# Reshaping a nanobody against ClpS

The target is ClpS, the ATP-dependent Clp protease adapter protein, from the Rhizobium/Agrobacterium group.

Target sequence: MADDTVIDPKTKSKPKLERPKLYKVILLNDDYTPREFVIMVLKAVFRMSEETGLRVMMTAHRLGSCVVVVCARDIAETKAKEATDLGKEAGFPLMFTTEPEE

Starting nanobody: QVQLQESGGGLVQPGGSLRLSCAASGSISSNNLMGWYRQTPGNQRELVATIIFDGHMYYADSLKGRFTISRENAENTVYLQMNSLKPEDTAIYYCKYIQFGFDESYSRYWGQGTQVTVSS

Predicted starting complex, target first:
């Protein structure tokens, strides 16, 4: 707000709450996991539509990786593990990782 | 709910063959993964072979082409043809079913297991 520049320095500063750190879940490209399986995992774990799942998979293929979702750490880690484990259970090297969002 | 019924295990001599089957029933979707794991005492279940809804298959390297997975979609049944059996193939073989589908979710199911024993 541009007009707040005149606020009296004695104005009580609001307690600075540490906002929750958010984490990216990132799909890594691989050349072995079938495309339809990648899309199905994106739909089943990350609740994507088929169109969005296709777009994410193609982005990862073209660029090497794609951000799937940004969320709280516990959720990001749980979903990345769930999705990676589905690939492992099928025998594919499907990999989802997490990293902090700055 | 999905129920899995395995059959085809038993005692066989080295070099012999067995065919395992696993029939899935209940609330079945077309988007699924079916496969076989095996377990020896004191060890975790190890992946043997899988087949996914689009027909792609995976085999553990240790099988060296001795096992073949196949599927009869009309009956929701997966088969494991095991040839040239060796004593180290002795294990409980478990069918696994993963269903993708309803409400953007997935569910895992295991069979009760069928014993395969390869011995002289």
């Amino acid at each position: 707000m541009a007009d707040d520049t005149v606020i009296d320095p004695k104005t009580k500063s609001k307690p600075k709450l540490e906002r929750p750190k958010l984490y990216k879940v990132i799909l890594l490209n691989d050349d072995y996991t079938p495309r339809e399986f990648v899309i199905m995992v994106l739909k089943a774990v990350f609740r994507m539509s088929e169109e969005t799942g296709l777009r994410v998979m193609m982005t990862a293929h073209r660029l090497g990786s794609c951000v799937v979702v940004v969320c709280a750490r516990d959720i990001a880690e749980t979903k990345a593990k769930e999705a990676t484990d589905l690939g492992k259970e099928a025998g594919f090297p499907l990999m989802f990782t997490t990293e902090p969002e700055e | 709910q999905v129920q899995l019924q395995e059959s085809g295990g038993g005692l066989v001599q080295p070099g012999g063959s067995l065919r395992l089957s696993c029939a899935a029933s209940g609330s079945i979707s077309s988007n699924n993964l079916m496969g076989w794991y095996r377990q020896t005492p004191g060890n975790q279940r190890e992946l043997v072979a899988t087949i996914i809804f689009d027909g792609h298959m995976y085999y553990a390297d240790s099988l060296k082409g001795r096992f073949t997975i196949s599927r009869e979609n009309a009956e929701n049944t997966v088969y494991l043809q095991m040839n040239s059996l060796k004593p180290e193939d002795t294990a409980i073989y478990y069918c696994k079913y993963i269903q993708f589908g309803f409400d953007e979710s997935y569910s895992r199911y295991w069979g009760q297991g069928t014993q395969v024993t390869v011995s002289s």

Numbering is sequential along each chain, not by an antibody scheme. Every structure here, like every gain, loss or tie, is computed rather than measured.

The ClpS site combines hydrophobic helix residues (Phe37, Met40, Leu86), acidic ones (Glu36, Glu89) and loop residues (Pro34, Gly91, Phe92). The nanobody meets it with all three binding loops, CDR1 to CDR3. Each step makes replacements in the current lead, initially the starting nanobody.

## CDR3 and CDR2 against the helices

Step 1 changes Asp54 to Val in CDR2, and Ile98 to Asn and Glu104 to Asp in CDR3. On ClpS, the originals respectively graze Pro34 and Glu36, rest on Leu86 and Glu89, and touch Arg47. Is affinity likely to rise or fall?

Prediction: likely to fall sharply. No reliable pose emerges. A polar side chain may be a poor partner for ClpS Leu86.

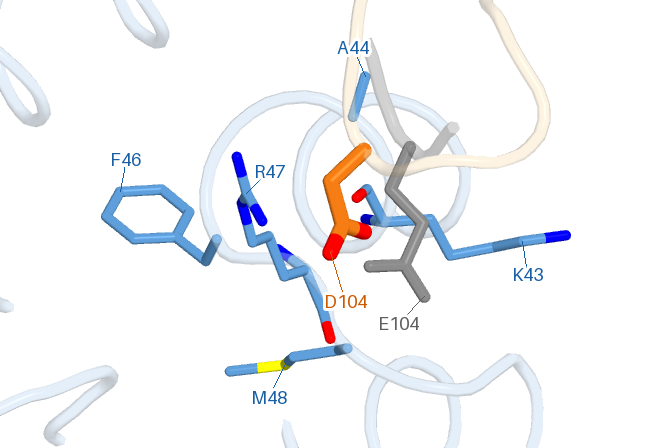
Glu104 to Asp near ClpS Lys43 and Arg47, with the old side chain gray, the new orange and target residues blue. Here and below, any dashes link polar atoms that lie close in one sampled model; some don't hold up in repeat predictions, and the text doesn't count them.

Step 2 changes Asp54 to His, Ile98 to Val and Phe100 to Trp. The phenylalanine, in CDR3, covers ClpS Phe37, Met40, Ala44 and Leu86. Would this binder hold more firmly?

Prediction: no, far less firmly. Its placement is uncertain; tryptophan may be too bulky for that patch.

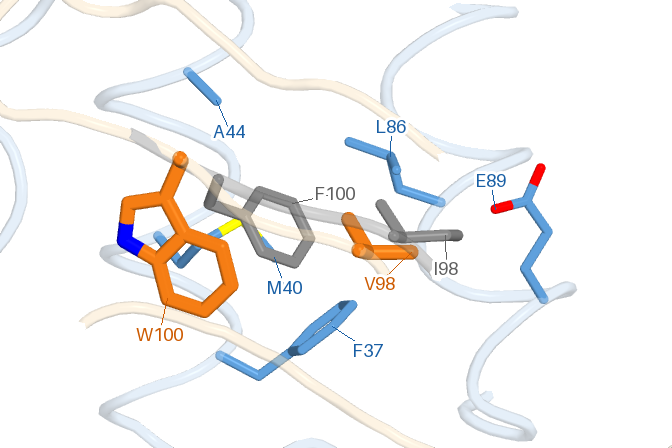
Phe100 to Trp and Ile98 to Val near ClpS Phe37, Met40 and Leu86.

Step 3 changes Phe53 to Val, Glu104 to Gly and Arg108 to Ser. The CDR2 phenylalanine lies against ClpS Glu36, Phe37 and Met40, while the CDR3 arginine forms a salt bridge with ClpS Glu89. Would the variant lose grip?

Prediction: yes, its grip would loosen greatly. Val53 loses steady contact, Gly104 only skims the target, and Ser108 hydrogen-bonds to ClpS Glu89. The pose shifts, shedding contacts with ClpS Ala90, Gly91 and Phe92, perhaps because the charge pair helped anchor it.

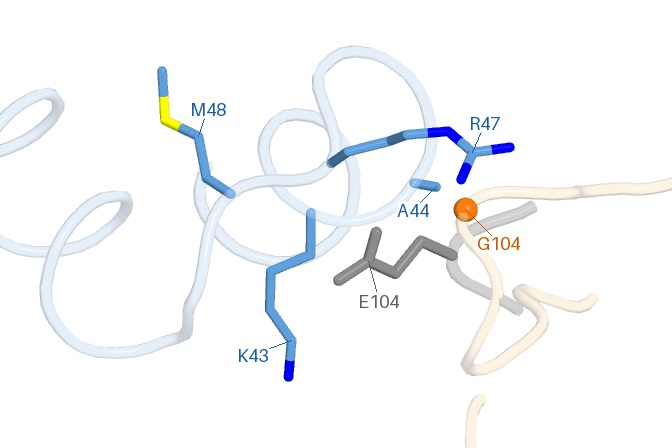
Glu104 to Gly near ClpS Lys43, Ala44 and Arg47.

Step 4 changes Thr50 to Ile and His56 to Leu in CDR2, and Lys96 to Asn in CDR3. On ClpS, the originals respectively hydrogen-bond to the Ala90 backbone, touch Pro34 and pair with Glu89. What is the impact on binding?

Prediction: strongly negative, most likely. The nanobody docks differently, with Ile50 and Leu56 on ClpS Met40 and Asn96 disengaged. Losing threonine's hydroxyl may remove a bond that sets the orientation.

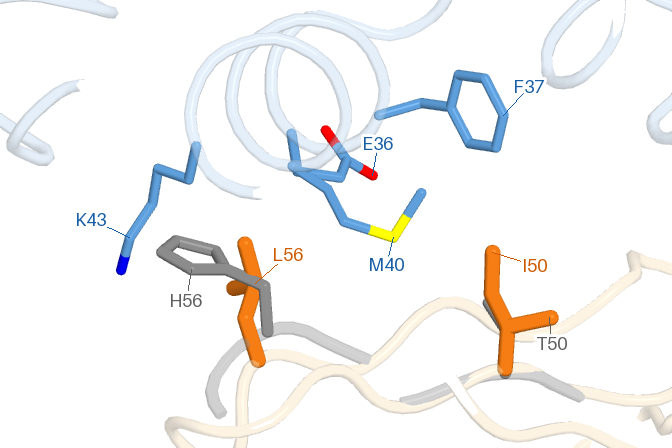
Thr50 to Ile and His56 to Leu near ClpS Phe37 and Met40.

Step 5 changes His56 to Tyr, Ser105 to Asn and Arg108 to Leu. The serine, in CDR3, just brushes ClpS Ala44. Is this an upgrade?

Prediction: no, a large downgrade. Tyr56 reaches ClpS Pro34 and Phe92, and Asn105 makes a backbone hydrogen bond with ClpS Ala44. Leu108 touches ClpS Glu89 but cannot balance its charge, a loss that may outweigh these gains.

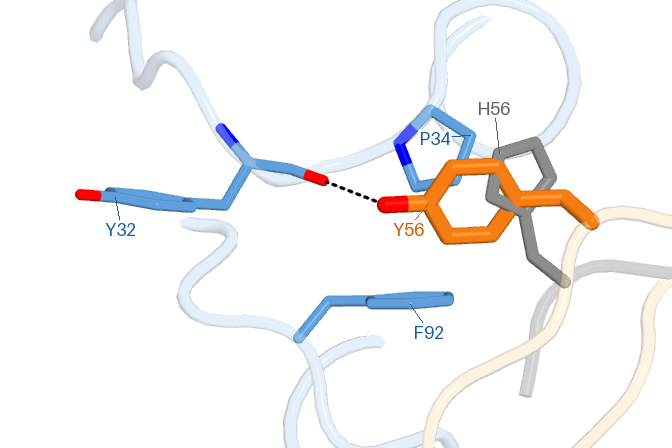
His56 to Tyr near ClpS Tyr32, Pro34 and Phe92.

Step 6 changes Phe100 to Lys, Tyr106 to Val and Arg108 to His, all in CDR3. Both original aromatic residues lean on ClpS Leu86. What happens to affinity?

Prediction: it decreases steeply. No dependable pose is found, plausibly because burying lysine's charge on a hydrophobic patch is costly.

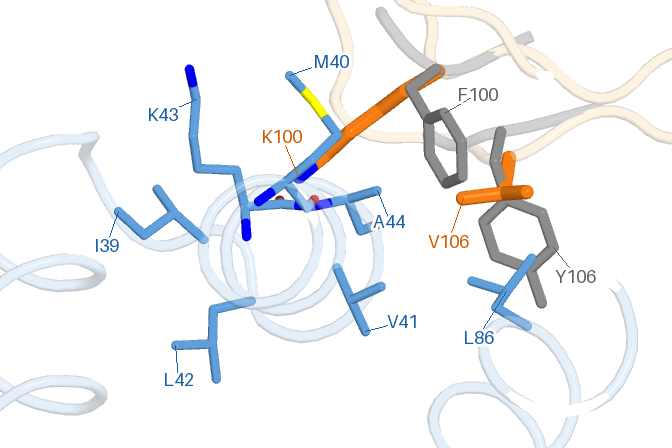
Phe100 to Lys and Tyr106 to Val near ClpS Met40, Ala44 and Leu86.

## Around ClpS Glu89 and Ala90

Step 7 changes Leu33 to Lys, Glu104 to Tyr and Arg108 to Leu. Leu33, in CDR1, sits on ClpS Ala90. Is the variant likely to gain or lose affinity?

Prediction: likely to lose a great deal. Its docking is unresolved. Adding charge at a nonpolar contact and removing a salt bridge could both hurt.

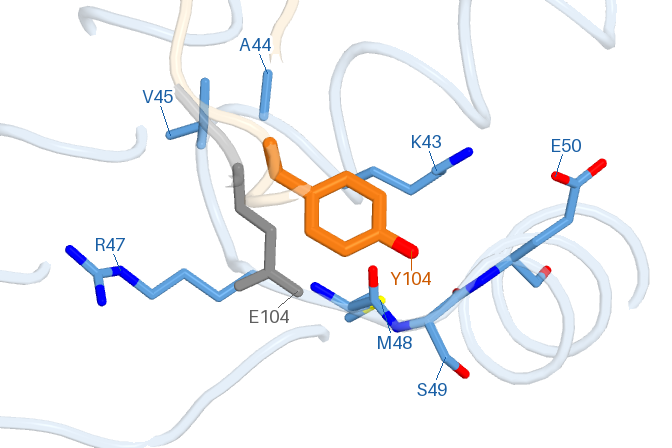
Glu104 to Tyr near ClpS Lys43, Arg47 and Met48.

Step 8 changes Leu33 to Phe, Lys96 to Leu and Tyr106 to Phe, at positions facing ClpS Ala90, Glu89 and Leu86 respectively. Would the binder hold more firmly?

Prediction: no, about as firmly as before, so the current lead stays. Phe33 adds ClpS Phe37 and Glu89, Phe106 adds ClpS Val45 and Glu82, and Leu96 only grazes ClpS Glu89. Broader packing may offset the lost salt bridge.

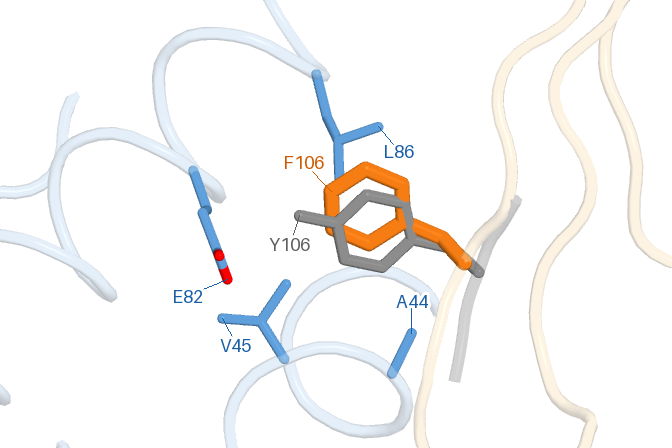
Tyr106 to Phe near ClpS Val45, Glu82 and Leu86.

Step 9 changes Leu33 to Phe, Phe100 to Met and Arg108 to Pro, altering partners of ClpS Ala90, Phe37 and Glu89. Would the variant lose grip?

Prediction: yes, much of it, with no convincing pose. Since Phe33 is tolerated in step 8, suspicion falls on the lost ring at 100 or on proline, which is uncharged and constrains the backbone.

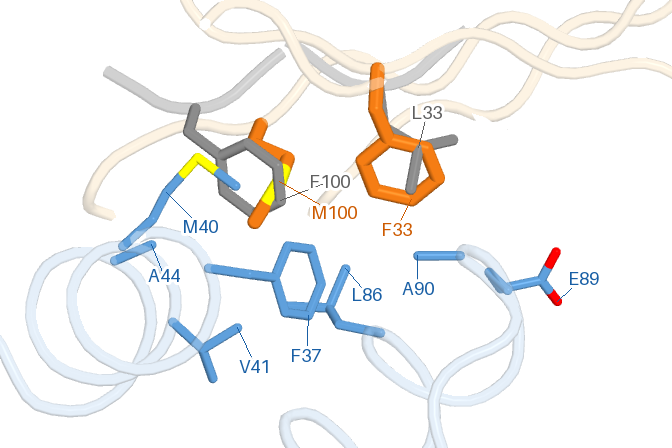
Phe100 to Met and Leu33 to Phe near ClpS Phe37, Met40 and Ala90.

Step 10 changes Phe53 to Leu, Tyr106 to Met and Arg108 to Val, where the originals meet ClpS Met40, Leu86 and Glu89. How would you describe the impact?

Prediction: very negative, most likely. The binder cannot be placed reliably. Hydrophobicity alone apparently cannot substitute for two rings and a charge.

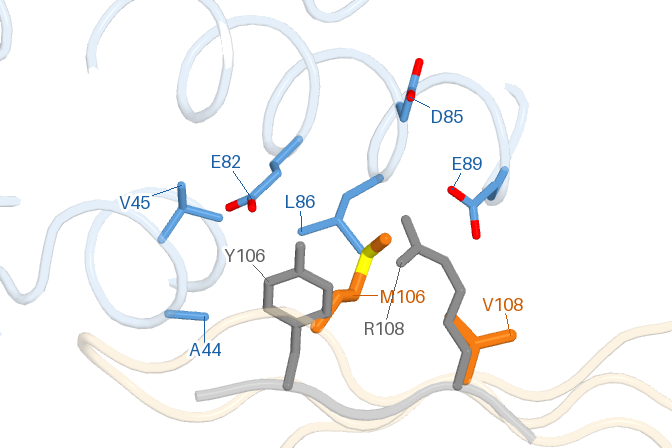
Tyr106 to Met and Arg108 to Val near ClpS Leu86 and Glu89.

Step 11 changes Lys96 to Asn, Ile98 to Lys and Arg108 to Lys. All three originals contact ClpS Glu89. Is this an upgrade?

Prediction: no, a severe downgrade. The pose is indeterminate although net charge is preserved, suggesting that the position and shape of the charged groups matter.

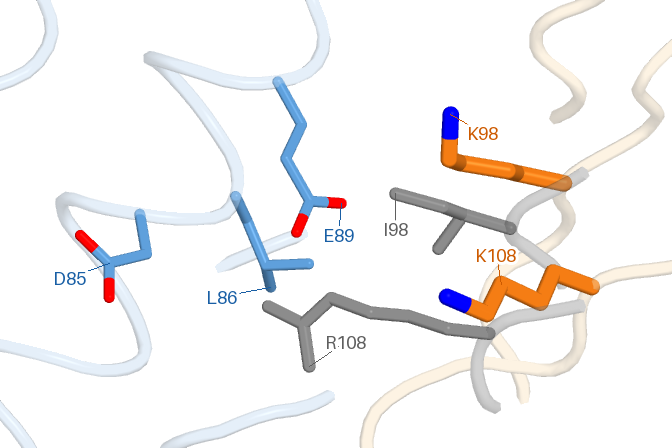
Ile98 to Lys and Arg108 to Lys near ClpS Asp85, Leu86 and Glu89.

Step 12 changes Asn31 to Ala and Leu33 to Val in CDR1, plus Ser105 to Gly. The originals touch ClpS Met40, Ala90 and, faintly, Ala44. What is the effect on affinity?

Prediction: it increases, and this variant becomes the current lead. Ala31 and Gly105 keep the old contacts, while Val33 adds ClpS Phe37. Phe100 gains ClpS Val41 as Ile98 eases away from the target. Smaller side chains may let the loops settle better, though no single replacement can be credited.

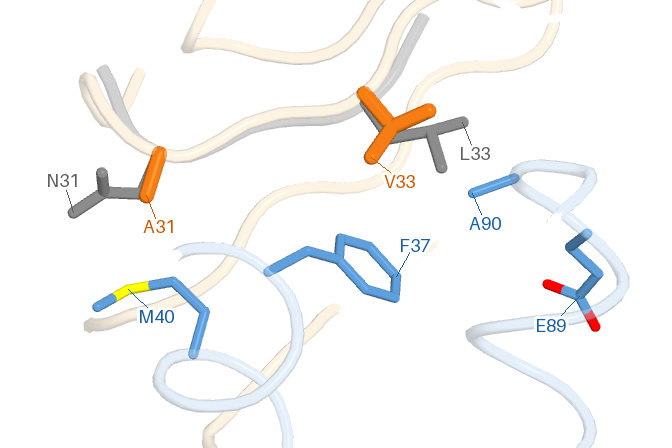
Leu33 to Val and Asn31 to Ala near ClpS Phe37, Met40 and Ala90.

## CDR2 and the edges of the site

Step 13 changes Val33 to Pro, Tyr58 to Trp and Arg108 to Leu. The tyrosine, in CDR2, rests on ClpS Gly91. Is affinity likely to rise or fall?

Prediction: likely to fall sharply. Trp58 keeps that contact, but Pro33 loses ClpS Phe37 and Leu108 has no stable partner. The missing salt bridge is again a plausible cause.

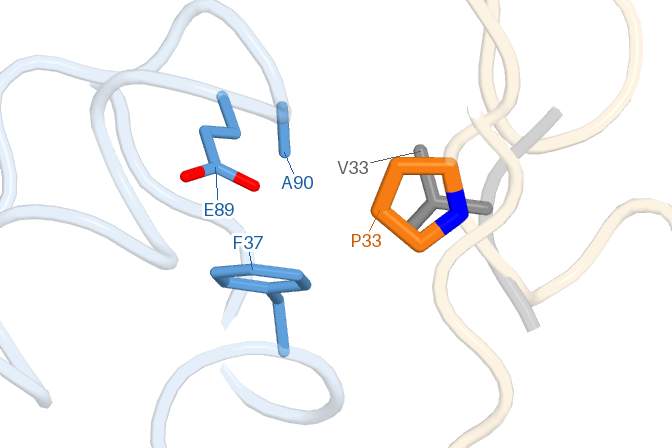
Val33 to Pro near ClpS Phe37, Glu89 and Ala90.

Step 14 changes Tyr58 to Val, Gly105 to Leu and Tyr106 to Phe. In the current lead, Tyr106 covers ClpS Ala44, Val45 and Leu86. Would the binder hold more firmly?

Prediction: no, less firmly. Phe106 keeps those partners, Val58 adds ClpS Phe92, and Leu105 lies against ClpS Ala44 and Arg47. The contacts do not explain the decline.

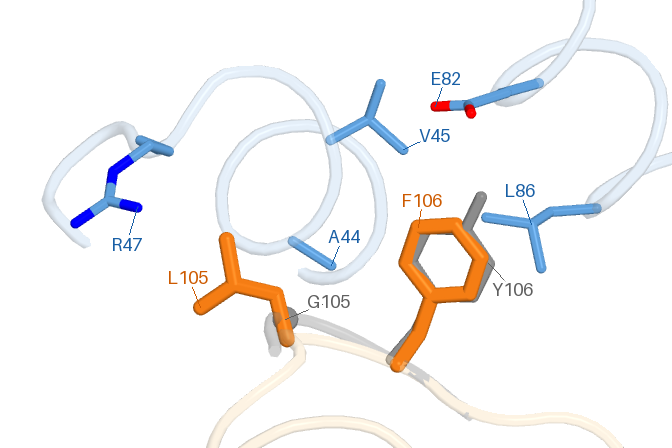
Tyr106 to Phe and Gly105 to Leu near ClpS Ala44, Arg47 and Leu86.

Step 15 changes Ile52 to Met, Ile98 to Asn and Arg108 to Ser. Ile52, in CDR2, nestles among ClpS Pro34, Phe37 and Phe92. Would the variant lose grip?

Prediction: yes, its grip would loosen greatly. No trustworthy pose remains. Flexible methionine may fit less snugly, but both other replacements also appear in earlier losses.

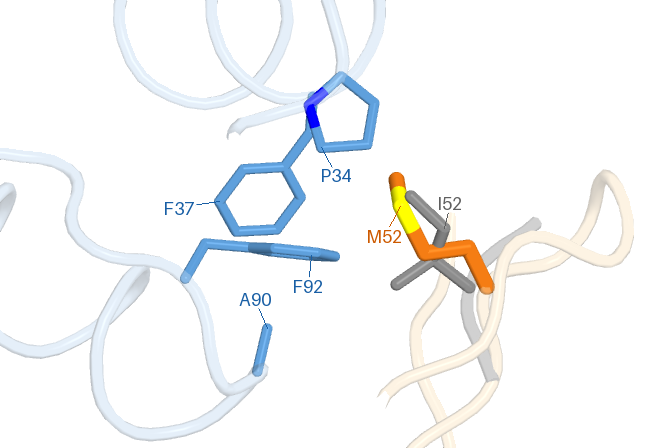
Ile52 to Met near ClpS Pro34, Phe37 and Phe92.

Step 16 changes Phe53 to Val, His56 to Ser and Tyr58 to Ala. Together these rings contact ClpS Glu36, Met40, Pro34 and Gly91. What is the impact on binding?

Prediction: negligible, most likely, so the current lead stays. Val53 skims ClpS Met40, Ser56 keeps ClpS Pro34, and Ala58 meets ClpS Gly91 and Phe92. This edge seems not to require large rings.

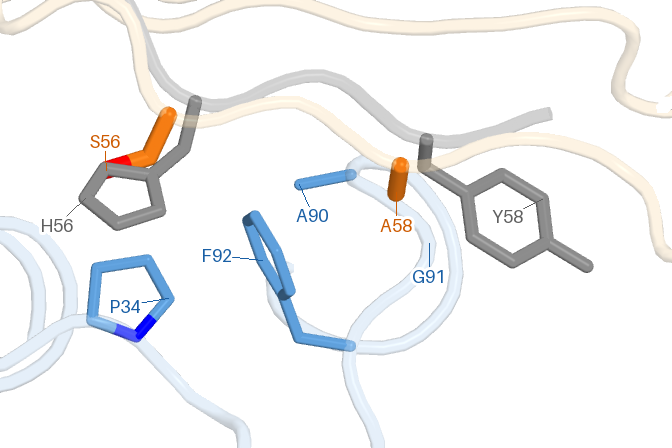
Tyr58 to Ala and His56 to Ser near ClpS Pro34, Gly91 and Phe92.

Step 17 changes Asp54 to Thr, Ile98 to Lys and Tyr106 to Lys. The last two originals border ClpS Leu86, the isoleucine only lightly. Is this an upgrade?

Prediction: no, a large downgrade, without a clear pose. Two lysines probably suit the nonpolar surface around ClpS Val45 and Leu86 poorly, despite nearby acids.

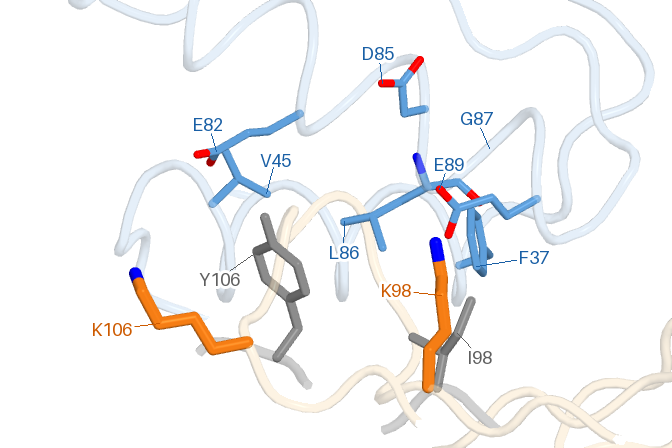
Tyr106 to Lys and Ile98 to Lys near ClpS Val45, Leu86 and Glu89.

Step 18 changes Asp54 to Glu, Gly105 to Asp and Arg108 to Ser. The first two originals make glancing contacts, while the arginine pairs with ClpS Glu89. What happens to affinity?

Prediction: it decreases steeply. Glu54 touches ClpS Glu36, Asp105 brushes ClpS Ala44, and Ser108 hydrogen-bonds to ClpS Glu89. A more negative binder may be repelled by this acidic site.

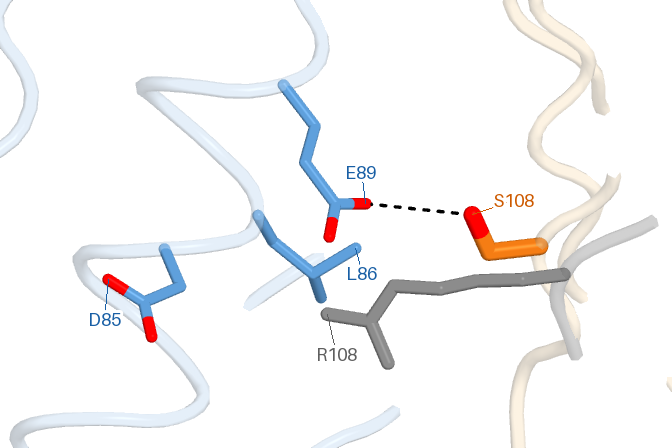
Arg108 to Ser near ClpS Asp85, Leu86 and Glu89.

Step 19 changes Phe53 to Val, Asp54 to Ser and Gln99 to Gly. Phe53 rests on ClpS Glu36 and Met40, Asp54 grazes ClpS Pro34 and Glu36, and Gln99 in CDR3 has no lasting contact. Is the variant likely to gain or lose affinity?

Prediction: likely to gain, and it becomes the current lead. Ser54 hydrogen-bonds to ClpS Glu36, His56 and Tyr58 gain ClpS Phe92, and neither Val53 nor Gly99 steadily touches the target. Exchanging like-charge repulsion for a hydrogen bond may help, though serine's effect is not isolated.

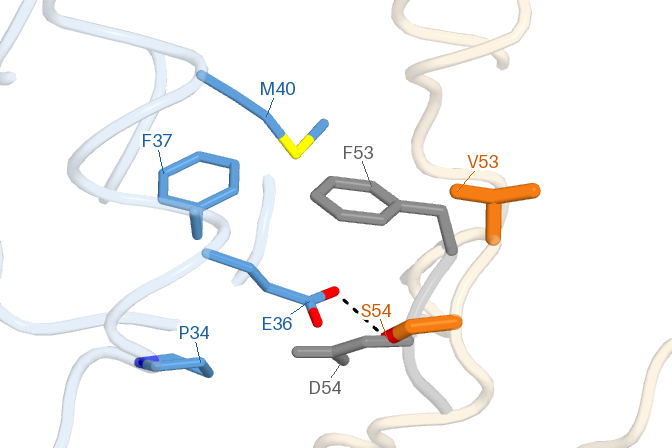
Phe53 to Val and Asp54 to Ser near ClpS Pro34, Glu36 and Met40.

## The whole interface

The best design carries Asn31 to Ala, Leu33 to Val and Ser105 to Gly from step 12, with Phe53 to Val, Asp54 to Ser and Gln99 to Gly from step 19. It is predicted to bind far better than the start.

Final sequence: QVQLQESGGGLVQPGGSLRLSCAASGSISSANVMGWYRQTPGNQRELVATIIVSGHMYYADSLKGRFTISRENAENTVYLQMNSLKPEDTAIYYCKYIGFGFDEGYSRYWGQGTQVTVSS

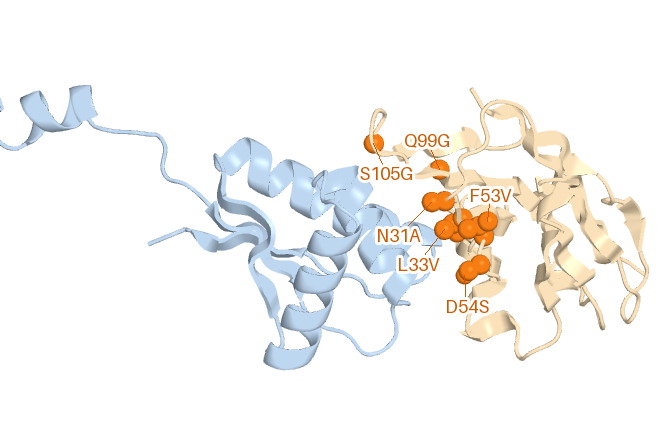
The final complex, with ClpS pale blue, the nanobody pale orange and side chains differing from the start as orange spheres.

The predictions favor a hydrophobic core: Phe100 on ClpS Phe37, Met40, Val41, Ala44 and Leu86, Ile52 among ClpS Pro34, Phe37 and Phe92, isoleucine at 98, and an aromatic ring at 106 over ClpS Val45 and Leu86.

They also favor keeping Arg108 paired with ClpS Glu89. Every variant lacking it fares far worse, although it is never replaced alone; the salt bridge from Lys96 looks more negotiable. The binder's Thr50 and framework Tyr37 add hydrogen bonds to the backbone of ClpS Ala90 and Glu89 respectively.

Around this core, the predictions favor small residues at binder positions 31, 33, 99 and 105, and a neutral hydrogen-bond donor at 54, while rings at 53, 56 and 58 appear optional. They argue against polar or charged replacements in the core, reshaping Phe100, and adding negative charge opposite this acidic site.